User: The target is a bacterial haloacid dehalogenase-like hydrolase.

Target sequence: MTTEEYDASVAEWVATAKHPRFNKLYSECVYQPMLEVLAYLRANGFKTFIVSGGGQDFMRVWAEEVYGIPPQQVVGTNSKTVFEIRDGKAVLVKTLDNLFIDDKGGKPVGIHRFIGRRPVMSFGNSDGDKAMLEYATVGNPLPSFGLIVHHTDAVREYAYDANPKSSGRLVDALADAPKRGWVVVDMAKEWNTVFKK

Starting nanobody binder, numbered sequentially: QVQLQESGGGLVQPGGSLRLSCAASGSDDTFFAMGWYRQAPGKQRELVAAIIGTRKTYYADSVKGRFTISRDNAKNTVYLQMNSLKPEDTAVYYCTARSPFSPGEYWGQGTQVTVSS

Predicted complex (target, then binder):
Amino acid sequence: MTTEEYDASVAEWVATAKHPRFNKLYSECVYQPMLEVLAYLRANGFKTFIVSGGGQDFMRVWAEEVYGIPPQQVVGTNSKTVFEIRDGKAVLVKTLDNLFIDDKGGKPVGIHRFIGRRPVMSFGNSDGDKAMLEYATVGNPLPSFGLIVHHTDAVREYAYDANPKSSGRLVDALADAPKRGWVVVDMAKEWNTVFKK
Amino acid sequence: QVQLQESGGGLVQPGGSLRLSCAASGSDDTFFAMGWYRQAPGKQRELVAAIIGTRKTYYADSVKGRFTISRDNAKNTVYLQMNSLKPEDTAVYYCTARSPFSPGEYWGQGTQVTVSS
Repeated sequence: MTTEEYDASVAEWVATAKHPRFNKLYSECVYQPMLEVLAYLRANGFKTFIVSGGGQDFMRVWAEEVYGIPPQQVVGTNSKTVFEIRDGKAVLVKTLDNLFIDDKGGKPVGIHRFIGRRPVMSFGNSDGDKAMLEYATVGNPLPSFGLIVHHTDAVREYAYDANPKSSGRLVDALADAPKRGWVVVDMAKEWNTVFKK
Repeated sequence: QVQLQESGGGLVQPGGSLRLSCAASGSDDTFFAMGWYRQAPGKQRELVAAIIGTRKTYYADSVKGRFTISRDNAKNTVYLQMNSLKPEDTAVYYCTARSPFSPGEYWGQGTQVTVSS
């Protein structure tokens, strides 16, 4: 399928699909405090990025509307594309092959490859984010900050550490947080609103 | 944690039909894409059919018009209706699913389909 056909399929899915547990659109299942942090950082001159194991082309369809992060500032797992002329139109065709997996150690690699700067702040919620937190904070010549969101509010969202019911495992990063100076945010105790209103 | 379980394989005569099912468990997420691959002995795995997003479908040329993919998102289940089966359709059929929020694909253990007289 072309990138335009893919984008249309994503837009339709995002507008209609609901999370089975929360009965909300997936676009409505974003963390309100994180939206507030992103807005604050941008107001203070920071550029904000998504670096995720999720599909890069998938997230680029909706990330600006939901997070205020434009598509050129979204890094994710991506596939090879091939240029073609179809019916007199220049198109890109998505292949089924992954070109780059943006997870774990791949996240610092993706940051360098697609952004080109070491970050000064990193926010994560799983062991897939540990290397990104390390890249932002370990040996950075600039002042830097790392934060872990710990999913502890089972009433408003999933609570998980070692045995997740969804994607996301948080064991190694949580154990290393004290020695790395990363701030751990306890969802159940510290957030007034979990999902966007 | 996500487990995909195929069913509905078996032995069938040429021209017959089978319906494969694949149920996903161990995830609360709705999958953006689900599909079927097959692998015949000594051959590479090939994509047979996929359903992407709400209703966009893909079929390999060798199965177009004979196979139909569908999904039931409430059950996290994908189906492959295989009609007018040919001996060259003989393979192990693997279910796949992809979450938009995590890397990689999940794979089932496979179900054997044998088309023989």

Model: All structures and outcomes here are computed predictions, plausible but unverified by measurement.

User: Binder Thr30, in CDR1, rests against target Trp13 and Tyr26, with a backbone hydrogen bond to Tyr26. Does T30P reduce the predicted hold on the target?

Model: No, the predicted hold is about the same, so the starting design remains the reference. Proline, which has no backbone NH, loses the bond but touches both rings, while binder Pro103 gains contact with target Ile101. These changes may offset each other.

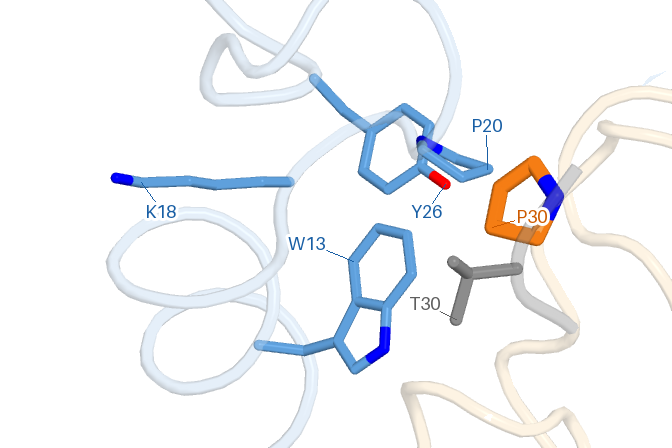
T30P near target Trp13, Pro20 and Tyr26, with the old side chain gray, the new one orange and target residues blue. Only one of the repeated predictions is pictured each time, with dashes for its possible hydrogen bonds; a bond that most other predictions lack is treated as absent in the text.

User: Binder Thr54, in CDR2, lies against target Glu12. Would T54A help or hurt the modelled interaction?

Model: Neither, really, in the predictions. Alanine still reaches Glu12, suggesting that the threonine hydroxyl is dispensable. The reference stays.

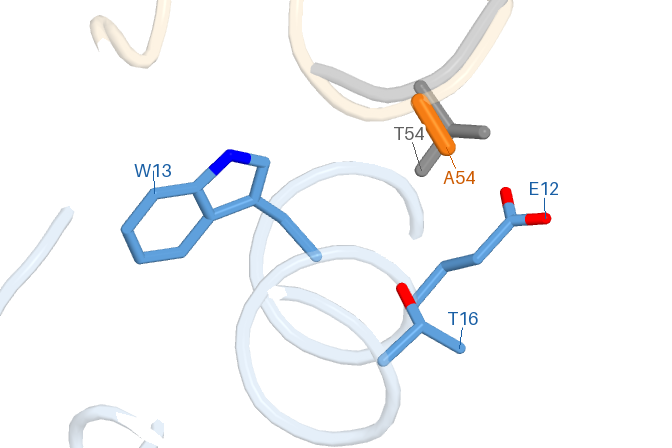
T54A beside target Glu12, Trp13 and Thr16.

User: Binder Ala33, in CDR1, has no lasting target contact. Is A33V predicted to be a poorer binder than the reference?

Model: No, it is predicted to be a better one, and becomes the reference. Val33 makes no consistent contact either, but binder Lys56 gains a salt bridge to target Glu5, and binder Arg98 a hydrogen bond to the target's Leu96 backbone. Binder Asp29 loses its bond to target Ser166. The larger side chain may act indirectly, by adjusting how the loops sit.

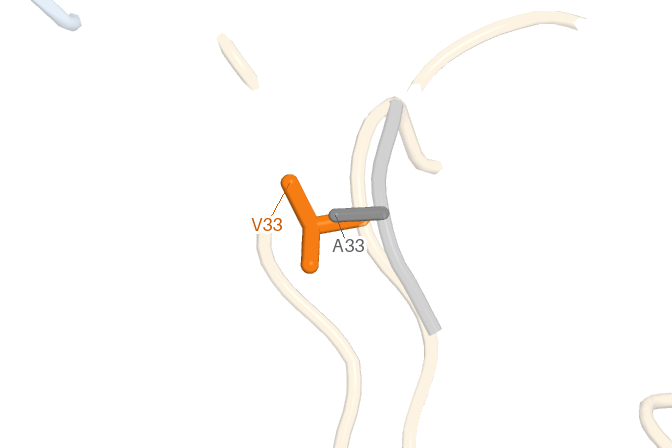
A33V, with no target residue close enough to draw.

User: Binder Lys56, in CDR2, has that salt bridge and touches target Met1. Going by predicted binding, would I regret ordering K56L?

Model: No, predicted binding improves greatly, and K56L joins the reference. Leucine gives up the salt bridge and nestles against target Met1, Glu5 and Ser9. Binder Val33 now meets target Leu96, and binder Ile52 gains a backbone hydrogen bond to target Ser9. A snug nonpolar fit on this helix is probably worth more than an exposed charge pair.

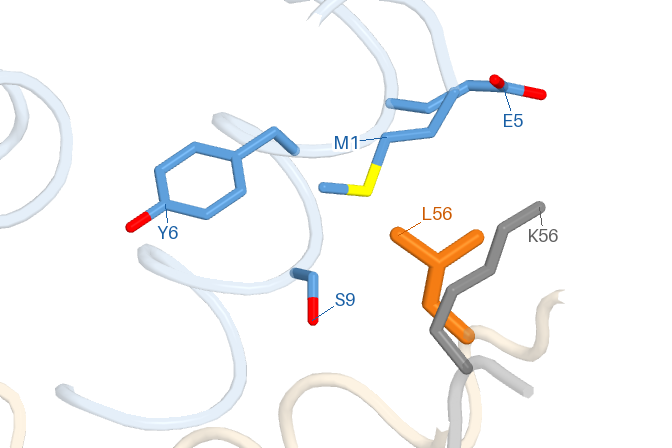
K56L among target Met1, Glu5, Tyr6 and Ser9.

User: Binder Phe32, in CDR1, sits among target Tyr6, Ser9, Val10, Trp13 and Phe58. Binder Arg55, in CDR2, forms a salt bridge with target Glu12, and binder Arg98, in CDR3, holds target Leu96. What does F32L+R55Y+R98S do to the complex's computed strength?

Model: It is predicted to weaken it, so the reference stands. Leu32 misses target Ser9 and Val10, Tyr55 touches target Ser9 and Glu12 without a salt bridge, and Ser98 lets go of the target. Contact with target Trp13 is lost by binder Thr30 and gained by binder Pro100. Any of the losses could contribute.

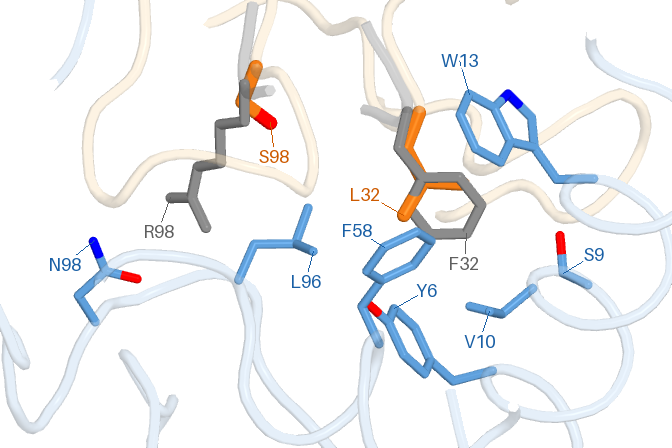
F32L and R98S with target Tyr6, Val10, Trp13, Phe58 and Leu96.

User: In this reference, binder Thr30 touches target Trp13 and keeps its backbone bond to target Tyr26. Does T30P loosen the predicted hold here?

Model: No, the predicted hold is essentially unaffected, and threonine stays. Proline trades the bond for packing against Tyr26, apparently an even exchange.

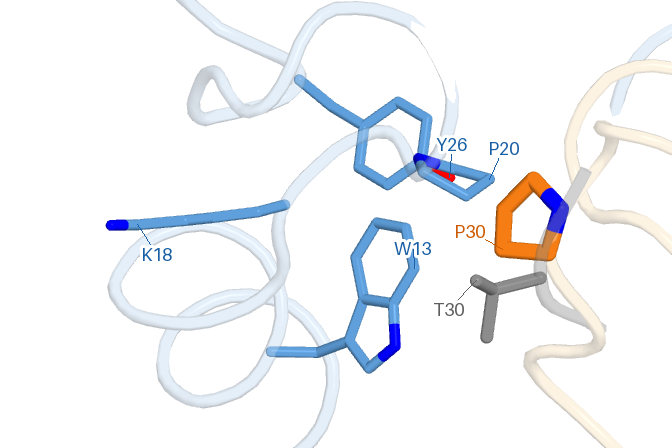
T30P beside target Trp13, Lys18, Pro20 and Tyr26.

User: Binder Asp29, in CDR1, only grazes target His19, Tyr26 and Ser166. Would D29N help or hurt the computed interaction?

Model: Neither, as modelled, so it is not kept. The neutral amide forms a hydrogen bond to Ser166, which may add little because water competes for such bonds.

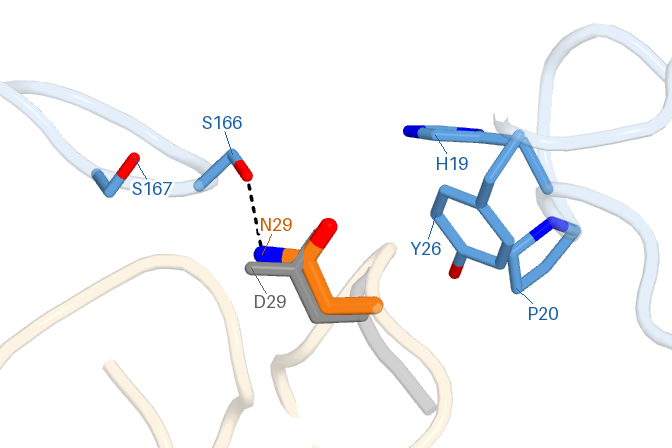
D29N near target His19, Tyr26 and Ser166.

User: Binder Gly26, in CDR1, makes no stable target contact. Is the G26A variant expected to bind more poorly than the reference?

Model: No, it is predicted to be equivalent, and the reference is unchanged. Alanine just brushes target Lys165, probably too peripheral to matter. Binder Phe101 loses contact with target Trp13 at no evident net cost.

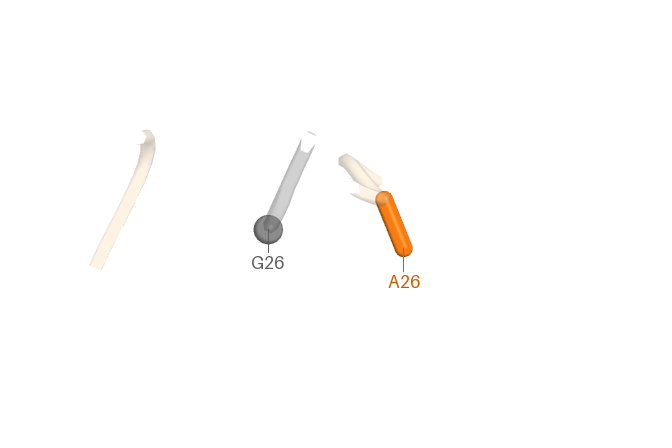
G26A, with the old binder laid onto the new pose and no target residue near enough to draw.

User: Binder Thr54 now forms a hydrogen bond with target Glu12. Do the binding predictions suggest I'd regret ordering T54D?

Model: Not really; predicted binding hardly changes, and the reference stays. Aspartate puts a negative charge near the negative Glu12, but solvent may screen the repulsion.

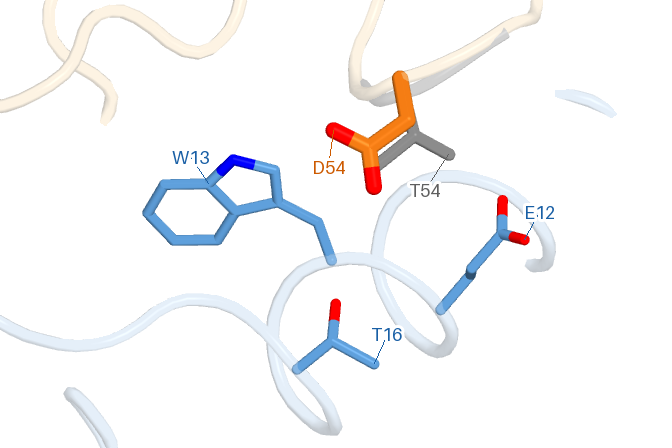
T54D beside target Glu12, Trp13 and Thr16.

User: Back at binder Asp29, with its faint contacts to target His19, Tyr26 and Ser166, what does D29R do to the modelled complex's strength?

Model: Nothing notable is predicted, so aspartate remains. Arginine merely skims target Ser167. Negative, neutral and positive side chains fare alike, suggesting charge matters little here.

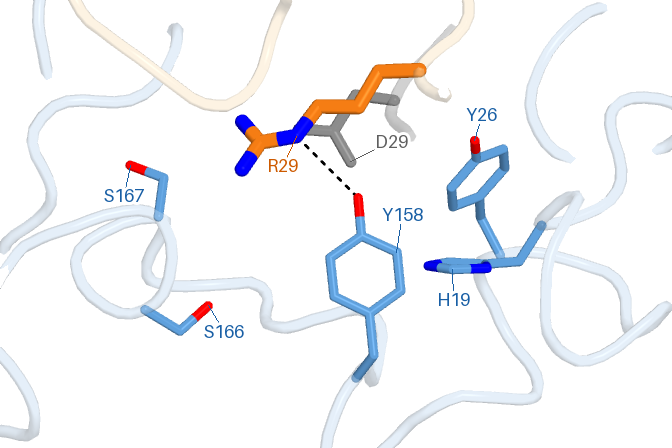
D29R near target His19, Tyr26, Ser166 and Ser167.

User: Binder Gly53, in CDR2, grazes target Ser9 and Trp13, and binder Arg55 pairs with target Glu12. Binder Ser102, in CDR3, brushes the target's Gly53 and Gly54. Does G53E+R55S+S102G reduce the predicted hold?

Model: Yes, the predicted hold falls sharply, and the variant is dropped. No reliable pose emerges, so contacts cannot explain why. Glutamate might crowd the target helix, and serine cannot form the salt bridge, but neither effect is isolated.

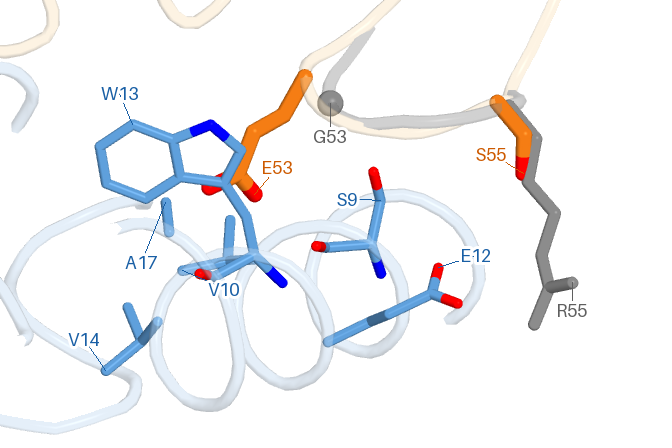
G53E and R55S laid onto the earlier design's pose, near target Ser9, Glu12 and Trp13.

User: Binder Ile52, in CDR2, touches target Met1 and Tyr6 and bonds to Ser9. Binder Leu56 covers target Met1, Glu5 and Ser9, and binder Pro103, in CDR3, meets target Gly53, Ile101 and Asp103. Would I52V+L56R+P103S help or hurt the modelled interaction?

Model: It is predicted to hurt, so the reference stands. Val52 lacks the backbone bond, Ser103 loses target Ile101, and binder Val33 leaves target Leu96. New hydrogen bonds, from Arg56 to target Ser9 and from Ser103 to target Gly53 and Asp103, apparently fail to repay those losses.

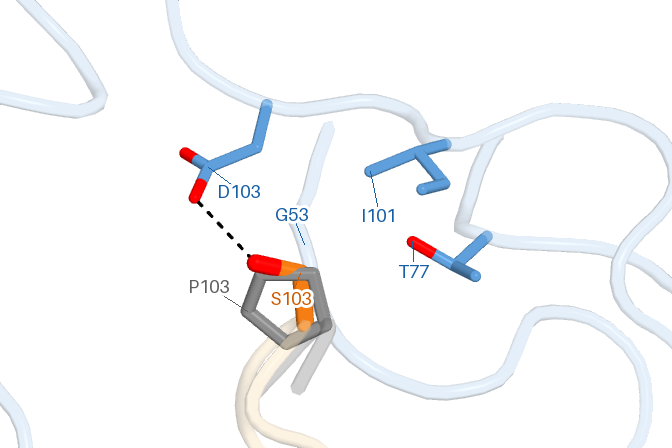
P103S among target Gly53, Thr77, Ile101 and Asp103.

User: Binder Asp28, in CDR1, touches and hydrogen-bonds to target Tyr158. Binder Leu56 lies on target Met1, Glu5 and Ser9, and binder Arg98 bonds to target Leu96. Is D28S+L56I+R98P a poorer predicted binder than the reference?

Model: Yes, it is predicted to be far poorer, and is set aside. Its placement is too uncertain to read contacts. Proline cannot donate arginine's hydrogen bond and may distort CDR3, though the other substitutions could share the blame.

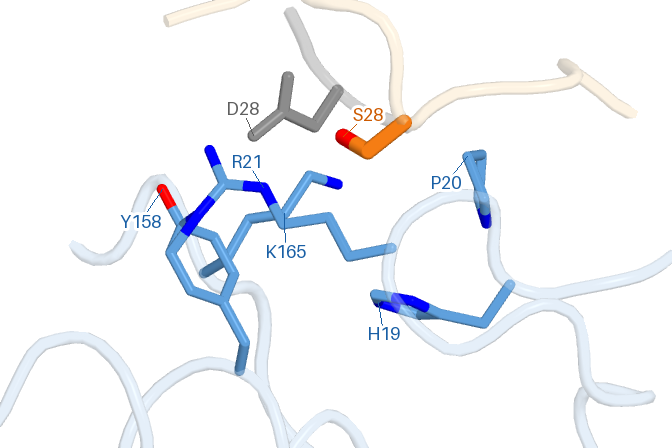
D28S near target Arg21, Tyr158 and Lys165.

User: Binder Gly26 has no firm contact, while binder Asp28 and Thr54 bond to target Tyr158 and Glu12, respectively. On predicted binding, is G26A+D28Y+T54P an order I'd regret?

Model: No, predicted binding improves, and this becomes the reference. Both bonds go, but Tyr28 leans on target Arg21, and Pro54 on target Glu12 and Trp13. Binder Thr30 loses its contact with target Trp13 and its backbone bond to target Tyr26. G26A alone is neutral, so the new packing plausibly helps, but no single substitution can be credited.

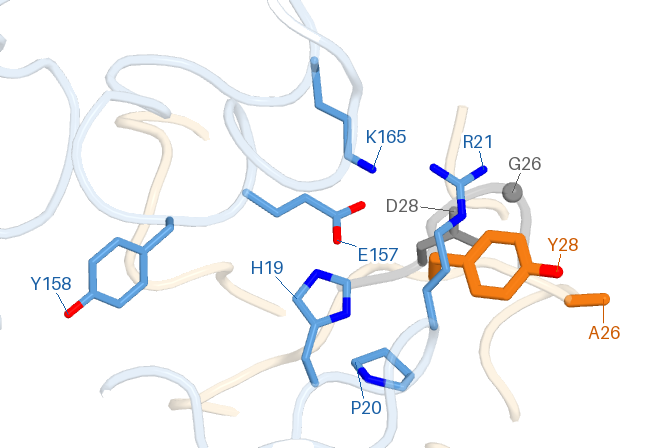
D28Y and G26A with target Arg21, Tyr158 and Lys165.

User: Binder Thr30 now rests on target Pro20 and makes a different hydrogen bond to target Tyr26. Does T30P reduce the computed hold in this setting?

Model: Yes, the computed hold drops severely, so threonine stays. There is no trustworthy pose to explain it. With its neighbours changed, the loop may need threonine's hydroxyl or no longer accommodate a rigid proline. Tolerance in one background need not carry over to another.

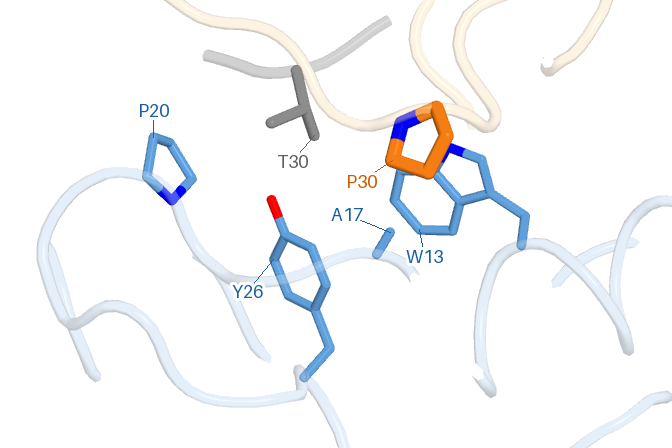
T30P laid onto the earlier design's pose, near target Trp13, Pro20 and Tyr26.

User: Binder Leu56 still covers target Met1, Glu5 and Ser9, and binder Arg98 holds target Leu96. Binder Pro100, in CDR3, touches target Phe58 and bonds backbone to backbone with target Gly55. Would L56F+R98Y+P100L help or hurt the predicted interaction?

Model: It is predicted to hurt badly, and is not kept. The binder cannot be placed reliably, leaving the cause open. The reshaped side chains may fit poorly, and losing proline may loosen CDR3.

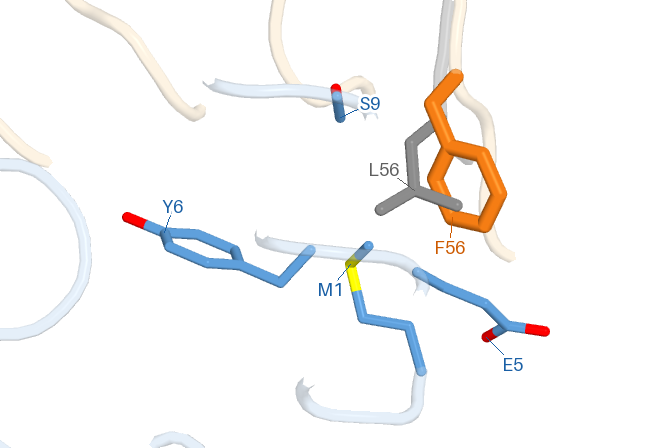
L56F among target Met1, Glu5, Tyr6 and Ser9.

User: Binder Ser102 lightly touches target Gly53 and Gly54. Is S102L expected to be a poorer binder than the reference?

Model: No, an equivalent one in the predictions, so serine stays. Leucine only skims those glycines and target Ser167, apparently finding no pocket to fill.

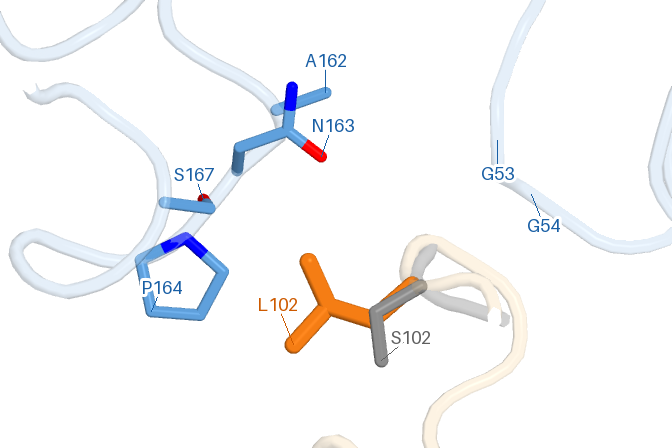
S102L near target Gly53, Gly54 and Ser167.

User: Binder Gly53 makes glancing contact with target Ser9 and Trp13. What does G53W do to the complex's predicted strength?

Model: It greatly weakens the modelled complex, so glycine stays. Tryptophan reaches target Glu12 and Trp13, but binder Ile52 loses its bond to target Ser9, and binder Pro54 and Val33 part from target Trp13 and Leu96, respectively. The bulky ring probably wedges CDR2 away from the helix.

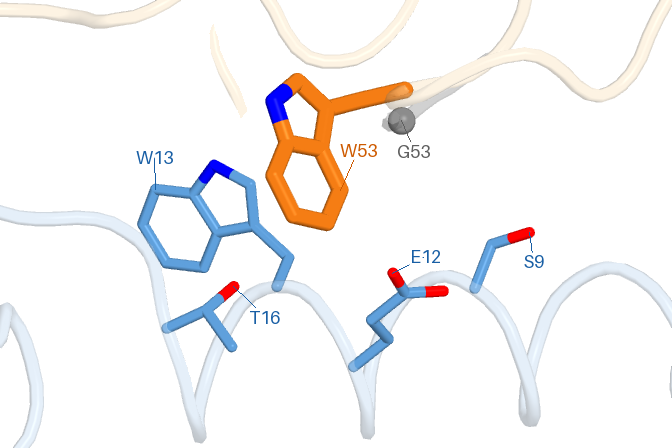
G53W against target Ser9, Glu12 and Trp13.

User: Which design is best overall, and what does this target want?

Model: The best carries G26A+D28Y+A33V+T54P+K56L. It is predicted to bind far better than the start, with moderate confidence in its interface.

Its sequence: QVQLQESGGGLVQPGGSLRLSCAASASYDTFFVMGWYRQAPGKQRELVAAIIGPRLTYYADSVKGRFTISRDNAKNTVYLQMNSLKPEDTAVYYCTARSPFSPGEYWGQGTQVTVSS

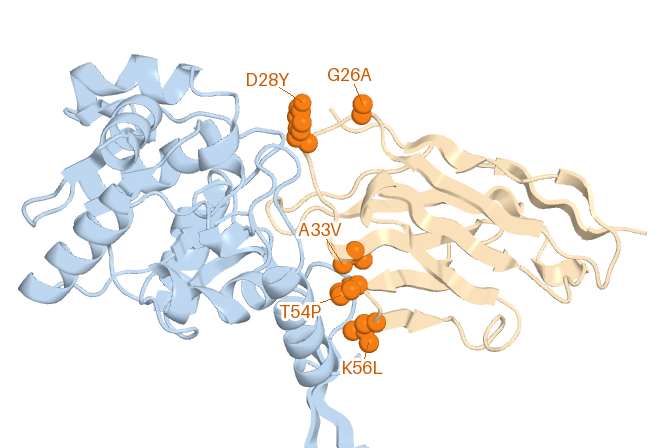
The whole final complex, with the target pale blue, the binder pale orange and side chains that differ from the start as orange spheres.

The predictions favor close, largely nonpolar packing along the target's N-terminal helix. That means an aromatic binder Phe32 among target Tyr6, Val10, Trp13 and Phe58, and aliphatic binder Ile52 and Leu56 near target Met1 and Ser9. Binder Pro54 and the positive Arg55 meet target Glu12.

In CDR3, they favor keeping Arg98 bonded to target Leu96, Pro100 and Phe101 against target Phe58, and Pro103 against target Ile101. In CDR1, they favor Val33 by target Leu96, Tyr28 on target Arg21 and Thr30 bonded to target Tyr26. Only the gains from binder Val33 and Leu56 are isolated by single substitutions.

Binder positions 29, 54 and 102 appear tolerant. The predictions argue against bulk at binder position 53, proline at 30 in the final background, and combinations that remove Arg55 or Arg98 or trade nonpolar packing for polar contacts.